# Side-chain replacements in a minibinder against Pseudomonas valyl-tRNA synthetase

The target is a Pseudomonas sequence annotated as valyl-tRNA synthetase, possibly only part of the protein.

Target sequence: MRFNYVALAMLALISMAPSAQAKGLNKQQIEMCRWGSDIARSAQHSKLSGTTLWRARENLKARKYPRAWMPKMALGITEQTYASRSRLQPASVKKTYYDGCIRHEQARQHLGRR

Starting binder, 65 residues: NERIREIMELFKDSDPEEAAFIMGRNATFALALIAADDDGDDDDDEELLELARIYYEYYLYISNQ

Computed backbone of the complex, before any changes:
């Protein structure tokens, strides 16, 4: 099928490495990626257990978060996990998120964001 | 779609830099999931690609304001 996501392809290349090392990242960046990876693991577990996306979203909205961005991130992670028809183990989805997160942070840092 | 509206509404009042950060991360995760489970067929990828596209387009919109 036709596509024209040249910029999306650049993001895909960042995310395709087998395992990401946290080289050059500070503790806050690493812990943010760990937090998001746990959200992804829990979302995959809920999906495979038959929990509806609606209920998973309601559970996330009921949580308390230390920062305003965190519920928005958690909802996005969960919606994408549910949009995938993947039957990967929750631990594999956690690693997938973590590796992508690490590489995305490295790319952001390289572009002078920090 | 209702998902697009929900995503836009979630970030309606967000700081643009924060929204761009979240949108970029979510697009990256969507693409990583597609790569990690590449043994699926086209319909396995279709909804996830649409979400990645939505997140990325909104990221561009926010970044260009």
């Amino acid at each position: 099928m036709r596509f024209n996501y040249v910029a999306l392809a650049m993001l895909a290349l960042i995310s395709m490495a087998p395992s990401a090392q946290a080289k050059g990242l500070n503790k806050q960046q690493i812990e943010m990626c760990r937090w998001g990876s746990d959200i992804a693991r829990s979302a995959q577990h809920s999906k495979l257990s038959g929990t509806t996306l609606w209920r998973a979203r309601e559970n996330l909205k009921a949580r308390k978060y230390p920062r305003a961005w965190m519920p928005k991130m958690a909802l996005g992670i969960t919606e994408q996990t549910y949009a995938s028809r993947s039957r990967l183990q929750p631990a594999s989805v956690k690693k997938t998120y973590y590796d992508g997160c690490i590489r995305h942070e490295q790319a952001r840092q390289h572009l002078g964001r920090r | 779609n209702e998902r697009i509206r929900e995503i836009m509404e979630l970030f309606k009042d967000s700081d643009p830099e924060e929204a761009a950060f979240i949108m970029g991360r979510n697009a990256t995760f969507a693409l990583a999931l597609i790569a990690a489970d590449d043994d699926g067929d086209d319909d396995d990828d279709e909804e996830l690609l649409e979400l990645a596209r939505i997140y990325y387009e909104y990221y561009l919109y926010i970044s260009n304001q």

The site is a largely helical surface that includes the target's Trp69, Lys72, Met73, Gln80, Tyr97 and His104. The binder's second helix lies across it, flanked by the first and third. All structures and outcomes here are computed predictions, untested by experiment. Each variant carries replacements in the binder and is compared with the reference, the best design up to that point.

## The middle and end of helix 2

G24E is predicted to be beneficial. The glycine only grazes the target's His104, whereas glutamate reaches target Arg113 and forms a salt bridge, which plausibly accounts for the gain. This variant becomes the reference.

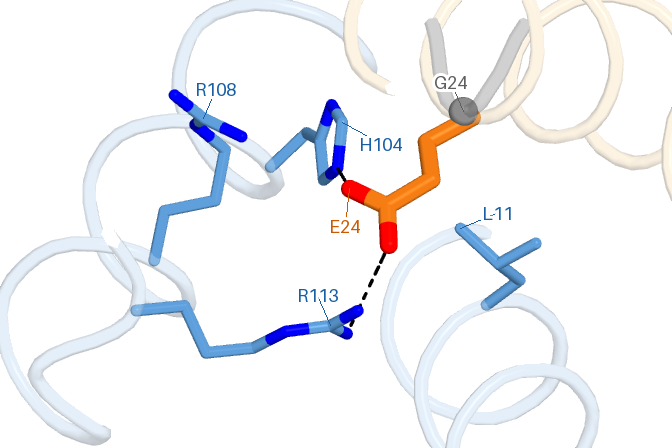
G24E near target His104, Arg108 and Arg113, with the old side chain gray, the new one orange and target residues blue. Here and below, any dashes link polar atoms that lie close in one sampled model; the description keeps to bonds found in a majority of the models.

A35V with A36V is predicted to be neutral. Binder position 35 loses a marginal contact with target Ser15, while valine at 36 keeps target Thr96 and adds Leu88. The extra nonpolar bulk brings no net advantage and is not retained.

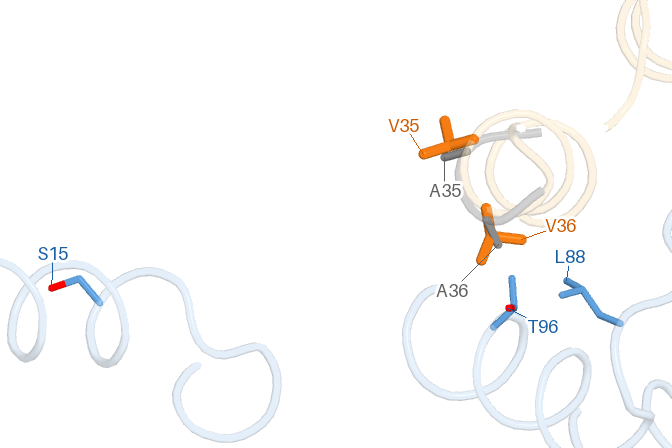
A35V and A36V with target Ser15, Leu88 and Thr96.

The combination of E24K, F29K, L51Q and Y56L is predicted to be strongly deleterious and is discarded. The model cannot place this binder reliably, so its contacts are unknown. One likely cost is putting a charged lysine where binder Phe29 sits among the target's Ala40, Ile77, Val93 and Tyr97, although no replacement is isolated.

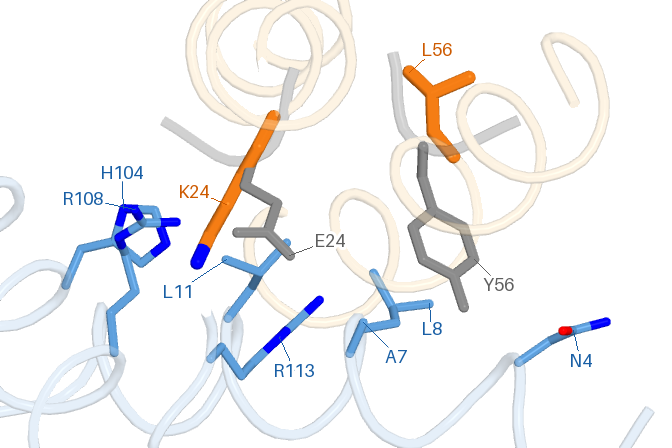
E24K and Y56L laid onto the reference pose, with target Asn4, Ala7, Leu8, His104 and Arg113.

Together, T28N and F29Y are predicted to stabilize the complex. Threonine at 28 merely rests against target Gly100, but asparagine hydrogen-bonds to its backbone and touches His104. Tyrosine at 29 preserves most of the phenylalanine's packing and adds a hydrogen bond to target Thr81. Either new bond could contribute, and both replacements are carried forward.

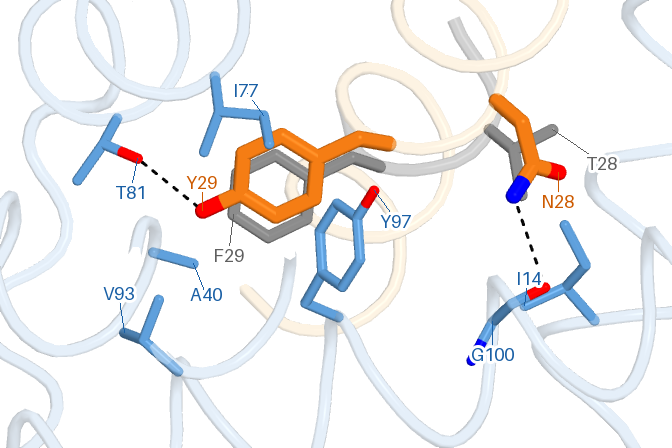
T28N and F29Y with target Ile77, Thr81, Tyr97 and Gly100.

## Helix 2 and its neighbors

A variant carrying F11D, L31M, A32Y and L33N is predicted to be very harmful. Aspartate at 11 scarcely reaches target Lys72, against which the phenylalanine lies, and methionine at 31 loses target Leu11. Tyrosine at 32 meets target Gly100, while position 33 remains peripheral. Lost nonpolar packing may be responsible, and the reference stands.

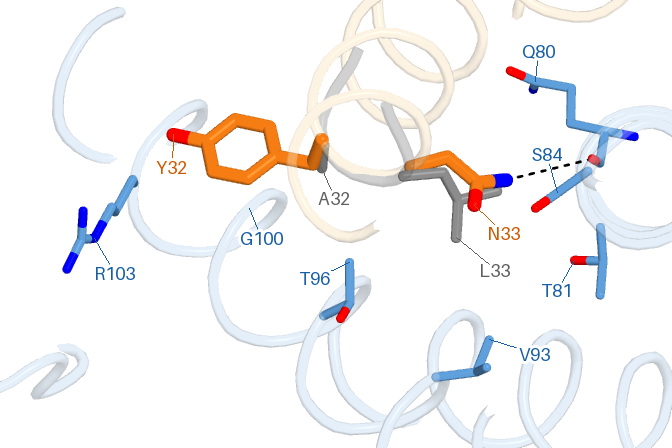
A32Y and L33N near target Gln80, Thr96 and Gly100.

R25K with Y29S is predicted to destabilize the complex severely, leaving no dependable binding arrangement, and is dropped. In the reference, binder Arg25 lies along target Met73 and His104 and pairs with Glu105. Lysine retains that charge, but serine cannot fill the space of the ring at 29, which makes it the more likely liability.

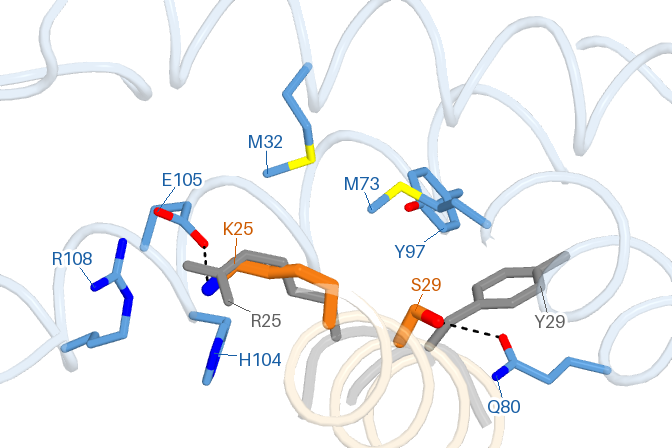
R25K and Y29S with target Met73, Gln80, Tyr97 and Glu105.

The pair E18D and N28Y is predicted to be deleterious and is not kept. The shorter aspartate still touches target Trp69 but loses the hydrogen bond to its backbone and the salt bridge to Lys72. Tyrosine at 28 keeps target His104 but gives up the bond to Gly100. Reach and polar geometry may matter at either position.

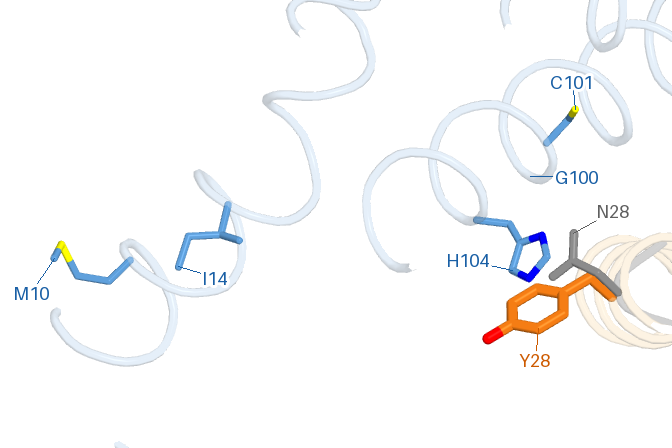
N28Y beside target Gly100, Cys101 and His104.

E24K with E57N is predicted to be harmless, though no improvement, so the reference is unchanged. In this reference, binder Glu24 hydrogen-bonds to target His104 and pairs with Arg108; lysine keeps only the packing against His104. Position 57 loses contact with target Phe3. The tolerated charge reversal suggests that the salt bridge at 24 is dispensable here.

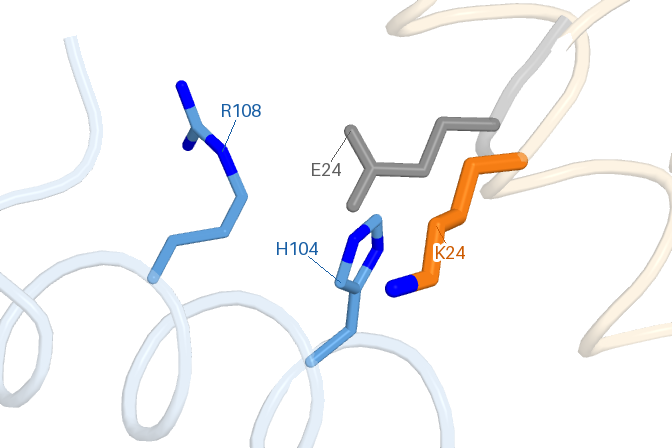
E24K beside target His104 and Arg108.

## The surface around target Met73

I22V and N26Q are jointly predicted to be helpful, giving a new reference. Valine keeps target Trp69 and Met73 while releasing Lys72. Glutamine, a methylene longer than asparagine, retains the contacts with target Gly76 and Gln80 and adds hydrogen bonds to Gln80 and the backbone of Met73 and Ile77. That network is an attractive explanation, though the valine may also contribute.

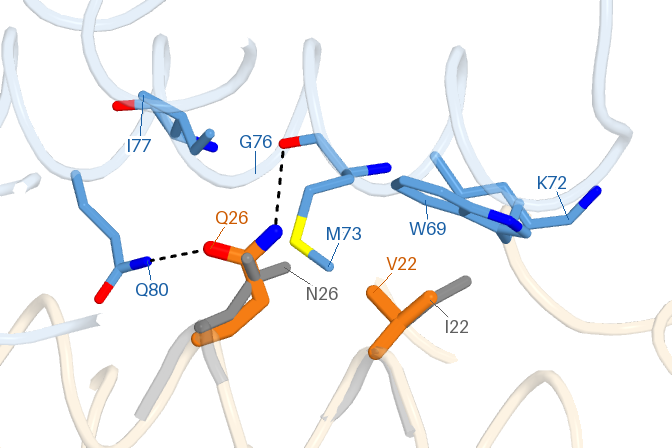
I22V and N26Q with target Trp69, Met73, Gly76, Ile77 and Gln80.

Combining F21M, E24D, N28T and L33I is predicted to be highly deleterious, and the set is rejected. Methionine at 21 and aspartate at 24 keep most of their predecessors' partners. However, threonine at 28 loses the bond to target Gly100, isoleucine at 33 withdraws from Gln80, and binder Gln26 loses its bond to Met73. Several small losses may accumulate.

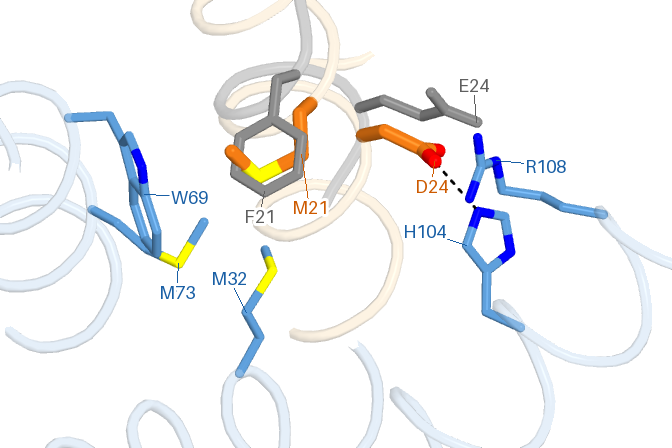
F21M and E24D with target Met32, Trp69, Met73, His104 and Arg108.

## The edges of the site

The predicted effect of E6R with D37S is beneficial, and both enter the reference. Neither original acid holds a persistent target contact in the preceding design. Arginine at 6 forms a salt bridge with target Glu79, despite lying against the like-charged Arg57, and serine at 37 brushes target Ser84 and Ser86. Removing negative charge may help independently of these contacts.

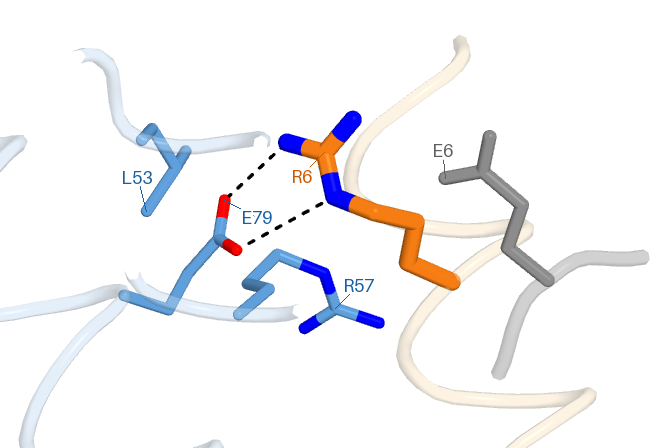
E6R with target Leu53, Arg57 and Glu79.

## The patch around target Glu105

I4L, F21Y, R25M and Y58A together are predicted to stabilize the complex and are all adopted. Positions 4 and 58 have no lasting target contact before or after. Methionine at 25 gives up the arginine's salt bridge to target Glu105, but removes a positive charge near Arg108 and gains Tyr97 and Cys101. Tyrosine at 21 takes over Glu105 through a hydrogen bond, so the two replacements may be complementary.

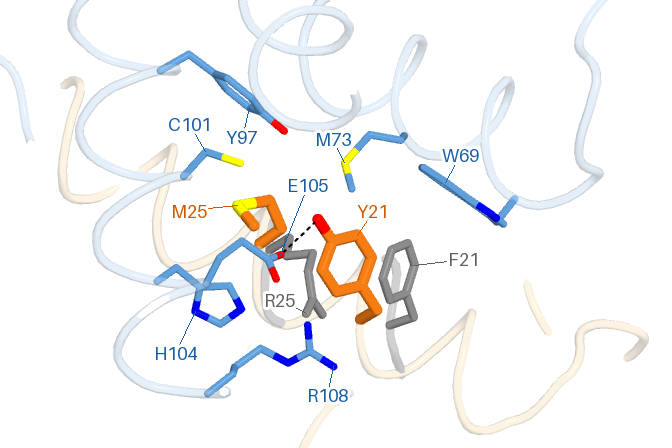
F21Y and R25M with target Trp69, Met73, Tyr97, Cys101, Glu105 and Arg108.

Y21F with A30V is predicted to be strongly destabilizing, and the reference holds. Removing the hydroxyl breaks the bond to target Glu105. Valine at 30 presses against target Gln80, and binder Gln26 loses hydrogen bonds to that residue and Met73. Earlier references accommodate phenylalanine at 21, but with binder Arg25 present to engage Glu105. An unpartnered Glu105 or crowding at Gln80 could explain the loss.

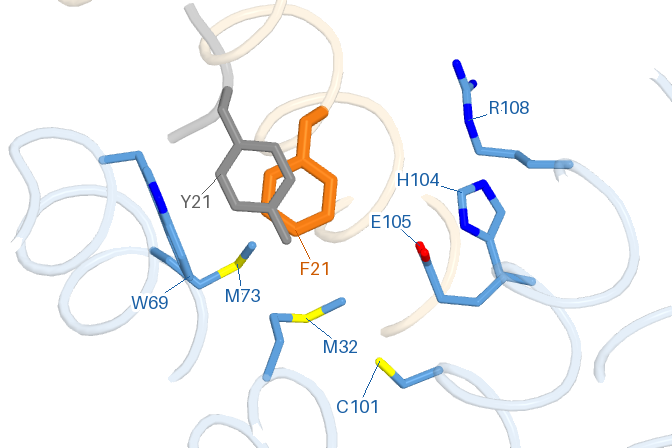
Y21F with target Trp69, Met73, Glu105 and Arg108.

## The flanking helices and outer positions

For L51F with Y56S, the predicted effect is neutral, and neither is retained. Phenylalanine keeps the leucine's contact with target Gln80 and adds Ala83, without evident benefit. Position 56 no longer engages the target in this reference, which may be why serine is tolerated.

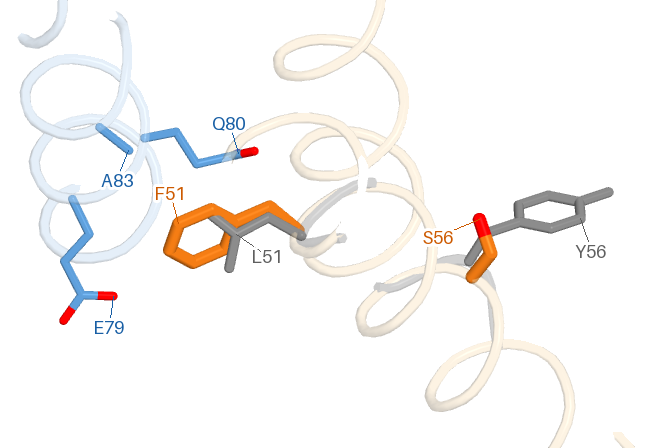
L51F and Y56S with target Glu79, Gln80 and Ala83.

F11V with Y55I is predicted to be very harmful and is set aside. The original rings lie against target Lys72 and Gln80, respectively, and neither smaller, branched side chain maintains contact. Binder Gln26 also loses its bond to target Met73, suggesting that one or both rings help seat the central helix.

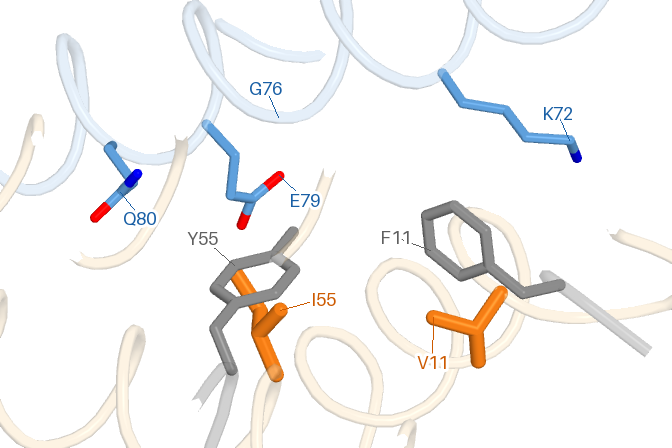
F11V and Y55I with target Lys72, Gly76, Glu79 and Gln80.

A20L with Y56S is predicted to be neutral, leaving the reference in place. Neither position makes sustained contact with the target before or after replacement, consistent with the lack of effect.

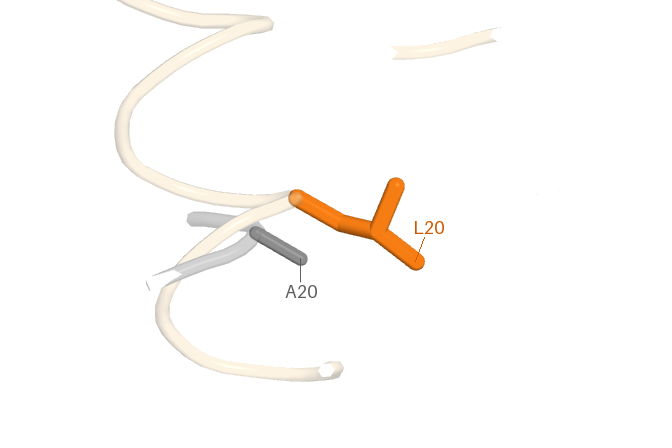
A20L, with no target residue close enough to be drawn.

## The resulting interface

The best design is the reference established by I4L, F21Y, R25M and Y58A. It also carries G24E, T28N, F29Y, I22V, N26Q, E6R and D37S. Its complex is modelled with confidence and is predicted to be much more favorable than the starting one.

Final binder: NERLRRIMELFKDSDPEEAAYVMEMQANYALALIAASDDGDDDDDEELLELARIYYEAYLYISNQ

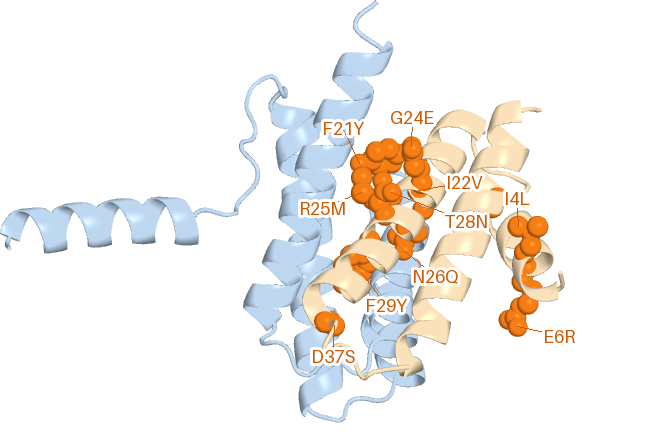
The final complex, with the target pale blue, the binder pale orange and side chains that differ from the start as orange spheres.

The predictions favor a second helix that combines nonpolar packing with well-placed hydrogen bonds, although most evidence comes from grouped replacements. Binder Tyr29 covers target Ile77 and Tyr97 while bonding to Thr81, and binder Tyr21 covers Trp69 and Met73 while bonding to Glu105. Between them, nonpolar Val22 and Met25 lie against target Met73, and Gln26 reaches the target backbone and Gln80.

Around this core, the predictions favor a long acidic side chain at binder position 18, near target Arg67 and Trp69, and aromatic rings at 11 and 55, against Lys72 and Gln80. Binder Asn28 is worth preserving, though its bond to target Gly100 comes and goes. Positions 20 and 56 appear permissive, and charge at 24 seems secondary.

The changes to avoid, on these predictions, are putting a small or charged residue at 29, shrinking the flanking rings together, leaving target Glu105 without a partner, and crowding the Gln26 network at target Gln80.